A surface that mixes carboxylates with nonpolar side chains poses a chemical problem: a binder must cover it while compensating for the water that charged groups lose. Here that surface belongs to a haloacid dehalogenase from Gammaproteobacteria, and its partner is a helical minibinder of 72 residues. All structures and binding effects below are computed predictions, not measurements.

Target sequence: MKNSHTDMYIFLDIDGVFIKEDKLGEQTSLDEDVPTIDAACVEHFADIVTQYEQVKIVISSSWQEAFDLSIIKSRFPDSVSCKIEGVTPILTEPAEFFRHQEVLDYLAMTQATDQPWVAIDDIAEHYPPDVPIVVTNPYEGFDRIAALRLHNFLKAASTKN

Starting binder: SIFLYLALMAAKRLYYKLKKPSDEQIEEGFEEFLDNHGLTEEEAKELVGEEDFEETRRKFRQSVKRYSAGAQ

Each mutant is made from, and compared with, the template, meaning the best binder so far. Mutations are always in the binder.

What does Y16F do in helix 1?

Prediction: The modelled interaction is about as strong as before. The ring still rests on target I123, but the hydrogen bond to target D122 goes, as does binder R13's salt bridge to target E21. The hydroxyl appears dispensable.

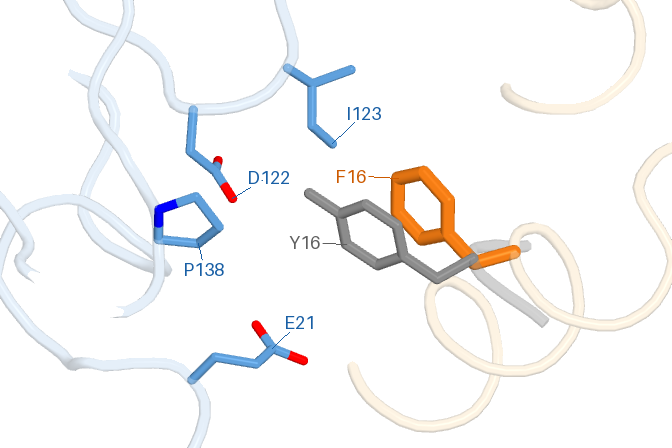
Y16F near target E21, D122 and I123, with the old side chain gray, the new one orange and target residues blue. Dashes in these pictures mark polar contacts in a single prediction; the text goes by what most predictions agree on, which may be fewer bonds.

How do R66K and A69E fare in helix 4?

Prediction: The pair is expected to reduce affinity. R66 forms salt bridges with target E65 and E102, hydrogen-bonds to the L91 backbone and lies against T92 and F98; lysine keeps only F98. E69 retains target P94 but loses A95. Lysine probably cannot replace arginine's branched set of donors, though either mutation could contribute.

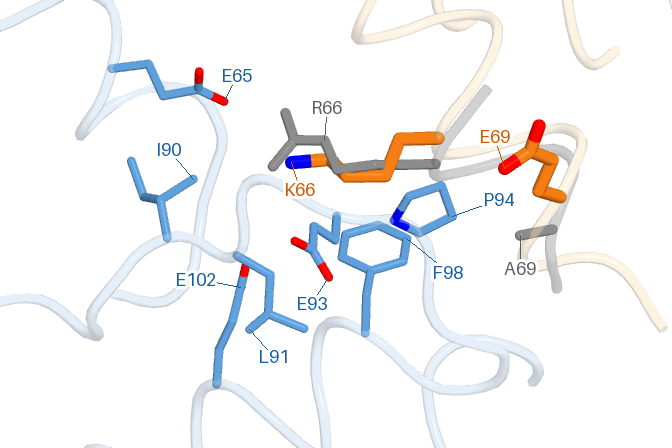
R66K and A69E near target E65, L91, P94, F98 and E102.

What follows from M9F in helix 1 and H37N in helix 2?

Prediction: Computed affinity hardly moves. Position 9 trades contact with target D15 for L24, while position 37 only grazes target L30 before and after.

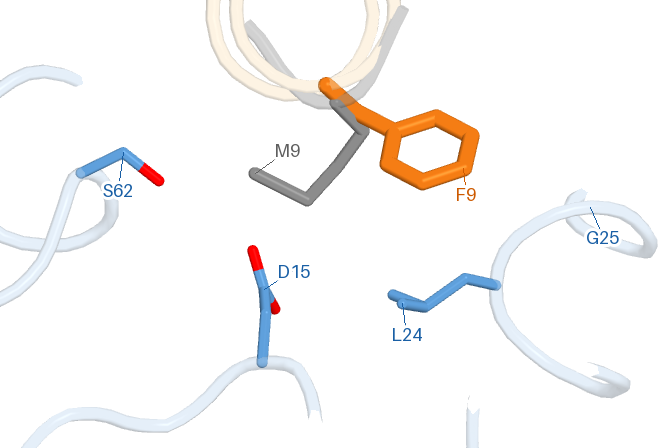
M9F near target D15 and L24.

What about Y16K?

Prediction: This mutant is predicted to bind more tightly and becomes the template. Lysine stays against target I123 and replaces the hydrogen bond to D122 with salt bridges to D122 and E21. A flexible cation plausibly suits these two carboxylates, even though binder R13 loses its own bridge to E21.

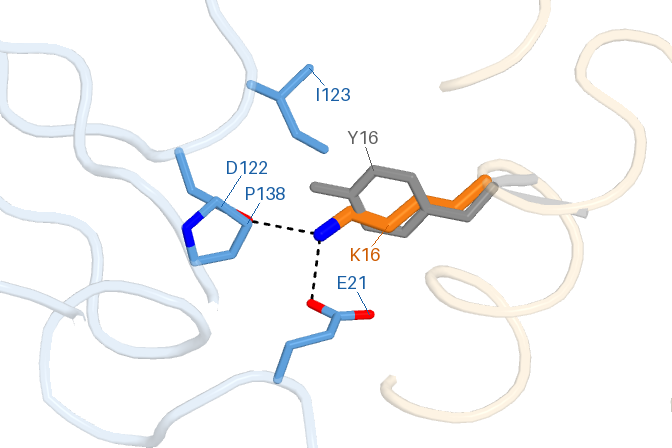
Y16K near target E21, D122 and I123.

How does helix 1 respond to R13Q with K16E?

Prediction: Expected affinity is roughly unchanged. E16 gives up both salt bridges and puts negative charge beside target E21 and D122. Meanwhile Q13 settles against target L24, and binder K12 gains a bridge to target E21 while losing its bond to the D15 backbone. These gains may compensate, so a cation at 16 is not indispensable.

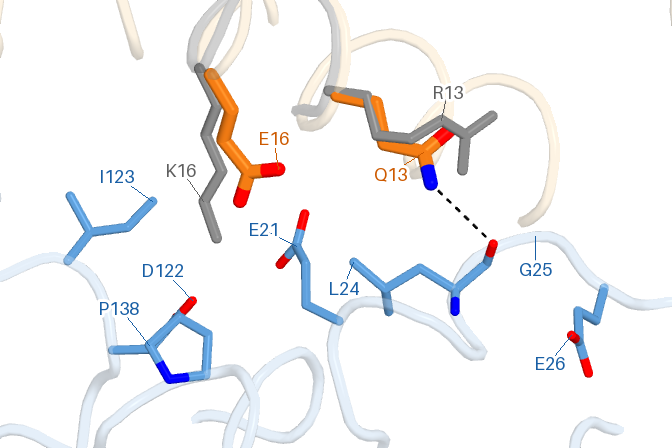
R13Q and K16E near target E21, L24 and D122.

What happens with L8I in helix 1 and R66D?

Prediction: The modelled interaction gets weaker. Either residue at 8 touches target S62. D66 keeps target F98 but loses the links to E65, E102, L91 and T92, making this short, acidic side chain the likelier cause.

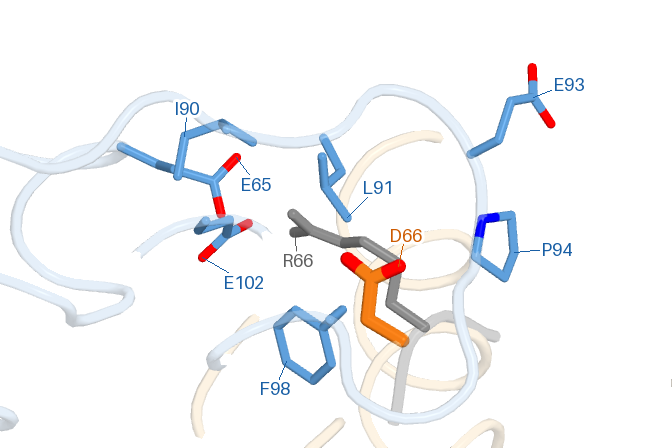
R66D near target E65, L91, F98 and E102.

What is the effect of L6H and K16F, both in helix 1?

Prediction: The mutant is predicted to bind more weakly. H6 makes fuller contact with target L30 than leucine does, but F16 keeps only target I123 and cannot pair with E21 or D122. Binder K12 also loses its bond to the target D15 backbone. The polar losses may outweigh the added packing.

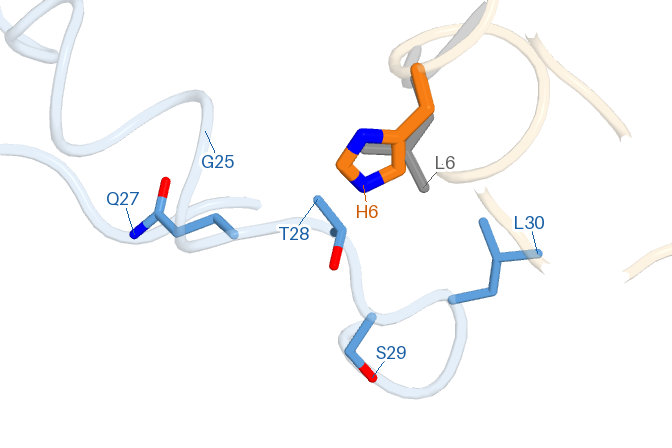
L6H near target G25, T28 and L30.

How does H37Y combine with K65L in helix 4?

Prediction: Modelled binding stays level. Y37 turns a marginal contact into a hydrogen bond to the target G25 backbone and packing against L30, while position 65 still just brushes target P94. Extra contacts need not bring a benefit.

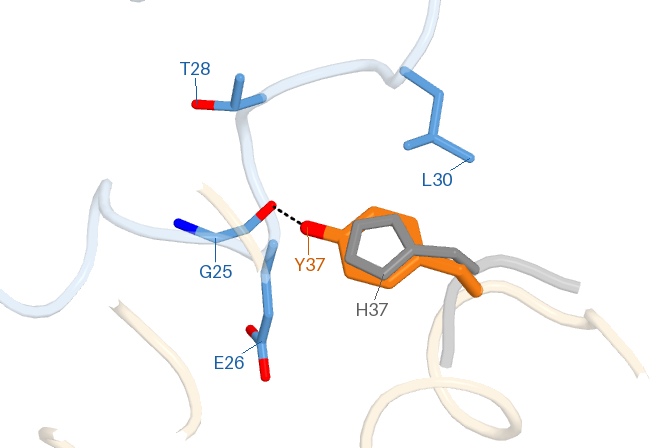
H37Y near target G25 and L30.

What do K59R and Q62L do in helix 4?

Prediction: They are expected to enhance affinity, and both join K16 in the template. R59 preserves the salt bridge to target E65 and adds a hydrogen bond to its backbone. L62 extends the packing from target T92 to P94, whose ring suits a nonpolar partner. Binder Y67 also gains a backbone hydrogen bond with target H126. Neither mutation can be credited alone.

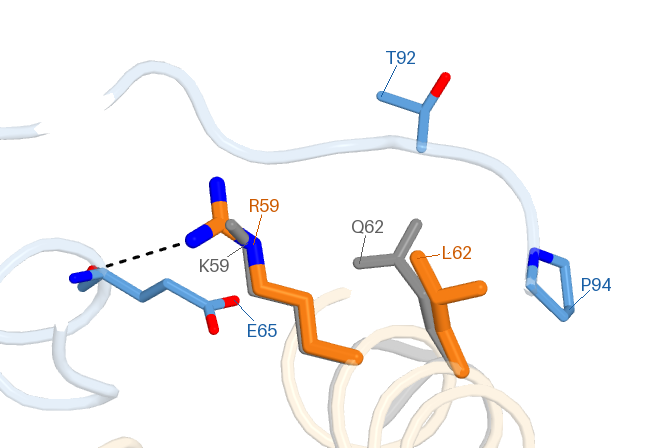
K59R and Q62L near target E65, T92 and P94.

What does H37N do on its own?

Prediction: No real change in affinity is expected. Histidine has no persistent target contact in this template and asparagine only skims target L30, so little seems at stake.

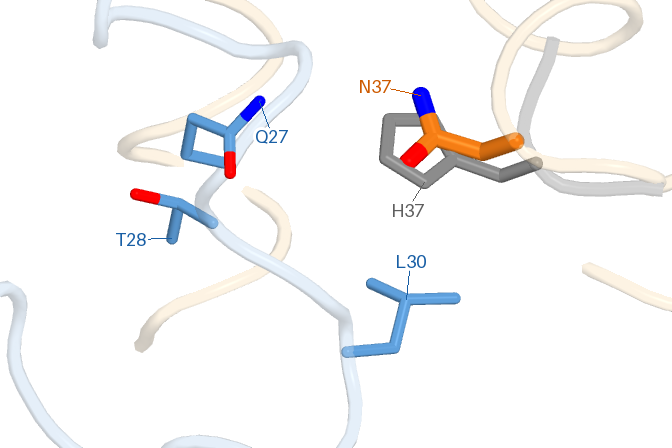
H37N near target T28 and L30.

What comes of R59Q with G70S, just past helix 4?

Prediction: Weaker binding is predicted. Neutral Q59 forfeits both the salt bridge and the backbone bond to target E65. S70 gains a hydrogen bond to the target F97 backbone, but binder Y67 loses its bond with target H126. The loss at E65 is a plausible cause.

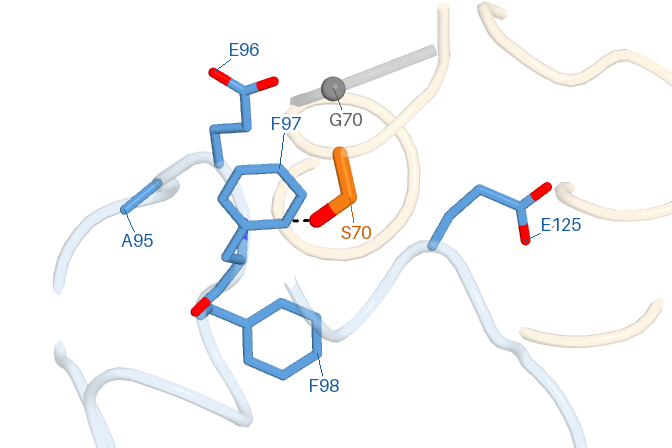
G70S near target E96 and F97.

How do Y67Q and A69G affect the end of helix 4?

Prediction: They weaken the modelled interaction. Y67 lies against target F98, I123 and H126, whereas glutamine reaches only F98. Glycine removes the methyl group that meets target P94 and A95. Both losses of nonpolar surface may matter.

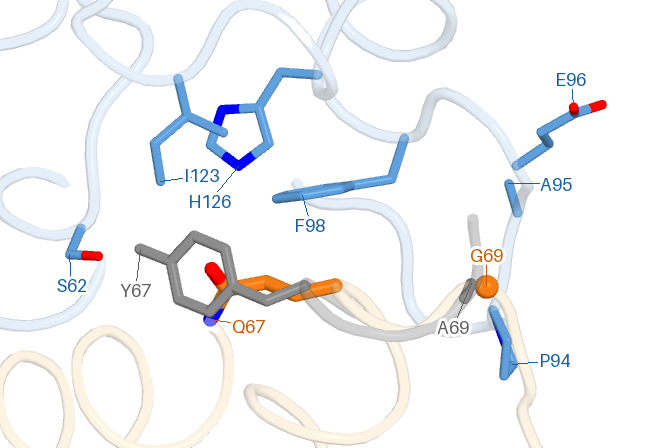
Y67Q and A69G near target P94, A95, F98, I123 and H126.

What about H37F?

Prediction: It is expected to reduce affinity. Phenylalanine reaches target L30, where histidine has no lasting contact. Elsewhere, binder R66 gains target P94 and binder Y67 loses its bond with target H126. The local contacts do not explain the result, especially as tyrosine is tolerated in an earlier mutant.

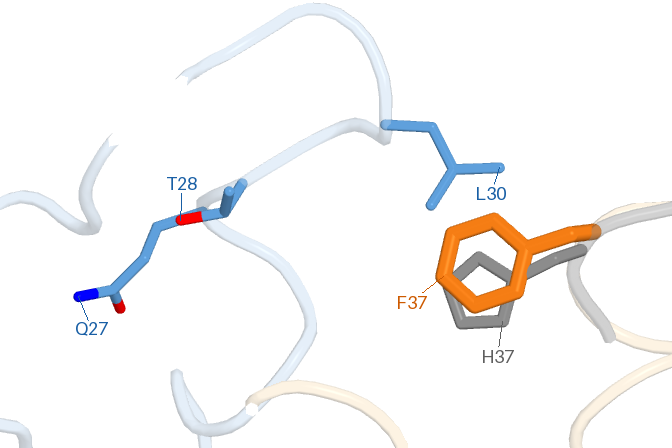
H37F near target T28 and L30.

What happens when K16Y accompanies Y67S?

Prediction: The modelled interaction gets much weaker. Y16 keeps target I123 but lacks the bridges to E21 and D122. Little S67 loses target I123 and H126 and scarcely reaches F98. Disrupting two patches at once may account for the size of the drop.

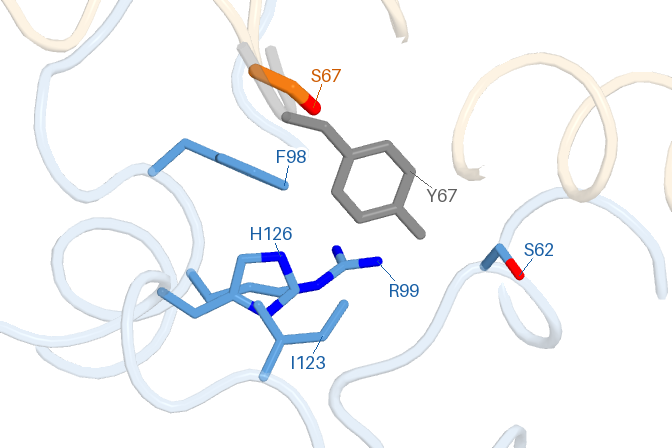
Y67S near target F98, I123 and H126.

And Y67D alone?

Prediction: This mutant is predicted to bind more weakly. Aspartate hydrogen-bonds to target H126 but abandons the ring's packing against F98, I123 and H126. Binder A69 also loses target P94, while binder L62 gains target E93. A polar bond apparently cannot replace the aromatic surface.

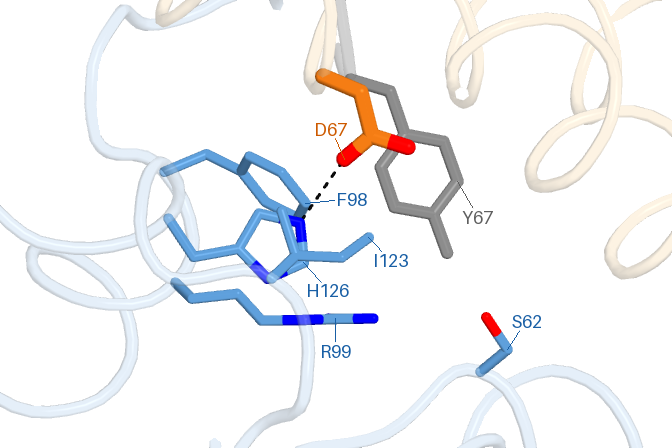
Y67D near target F98, I123 and H126.

How do L6K and Y15F fare in helix 1?

Prediction: They are expected to reduce affinity sharply. K6 retains contact with target L30 and hydrogen-bonds to T28, while F15 loses tyrosine's hold on target I123. Binder L4 leaves target A66, and binder Y67 loses its bond with target H126. A charge beside leucine may be costly, as may the missing hydroxyl; their shares are unresolved.

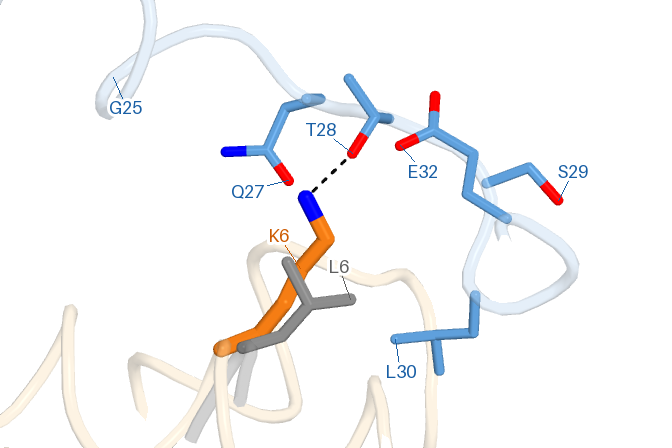
L6K near target T28 and L30.

What results from R13M with E28A in helix 2?

Prediction: The modelled interaction gets stronger, and both mutations enter the template. Position 13 exchanges a hydrogen bond to the target L24 backbone for packing against E21, and binder H37 now meets target L30. Position 28 has no stable target contact either way. Methionine may fit better between binder K12 and K16 than another cation does, but an indirect effect of E28A remains possible.

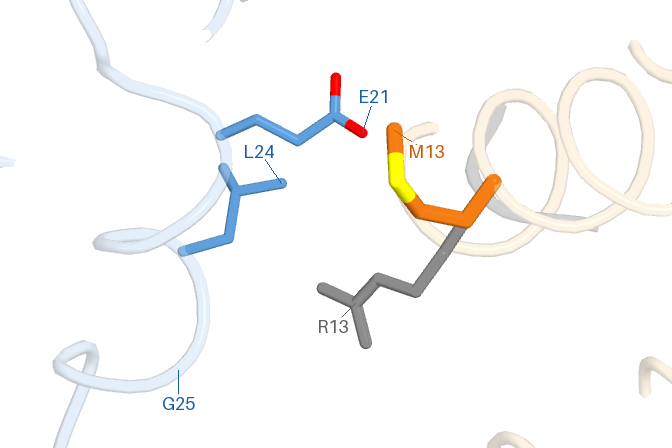
R13M near target E21 and L24.

What do K12R in helix 1 and H37F do together?

Prediction: Computed affinity falls. K12 bridges target D13 and D122, bonds to the D15 backbone and touches I123. Arginine bridges target E21 and D122 instead and lies against D15 and L24, while binder M13 and Y15 lose packing. Position 37 keeps target L30. Lysine may fit this acidic spot better, but H37F is unfavorable alone in the previous template, so K12R's part is uncertain.

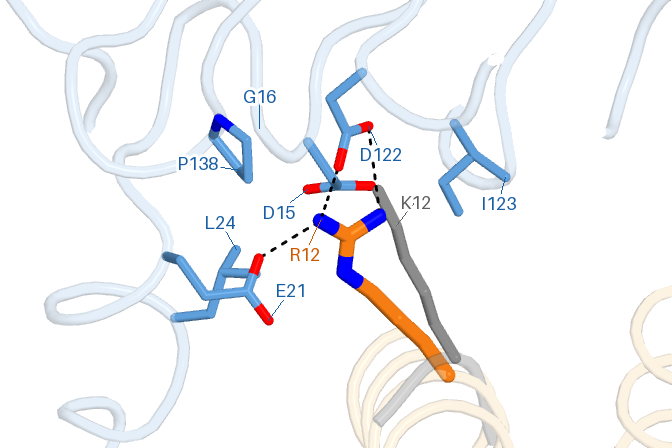
K12R near target D15, E21, L24 and D122.

The best design overall carries R13M, Y16K, E28A, K59R and Q62L. Its interface is modelled with confidence, and it is predicted to bind far more tightly than the start.

Final binder: SIFLYLALMAAKMLYKKLKKPSDEQIEAGFEEFLDNHGLTEEEAKELVGEEDFEETRRRFRLSVKRYSAGAQ

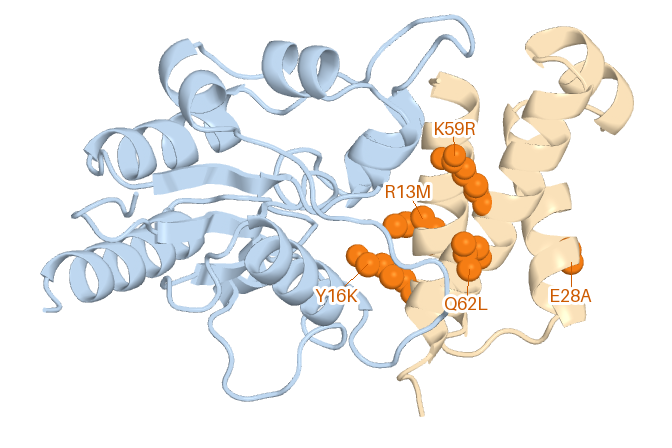
The final complex, with the target pale blue, the binder pale orange and side chains that differ from the start as orange spheres.

For this target, the predictions favor cations facing its carboxylates, flanked by nonpolar packing. On binder helix 1, that means K12 near target D13 and D122, and K16 near target E21 and D122, although glutamate at 16 is tolerated alongside R13Q. Binder L6, M13 and Y15 supply surrounding contacts, as does the untested Y5. On helix 4, the favored residues are arginines at 59 and 66 facing target E65, tyrosine at 67 against target F98, I123 and H126, and alanine at 69 against target P94 and A95. Binder L62 is less certain, since its contacts do not persist in the final model.

The predictions argue against small polar residues at 67 and phenylalanine at 37. More tentatively, because the evidence comes from paired mutations, they discourage replacing either of those arginines or disturbing binder L6 and Y15 together.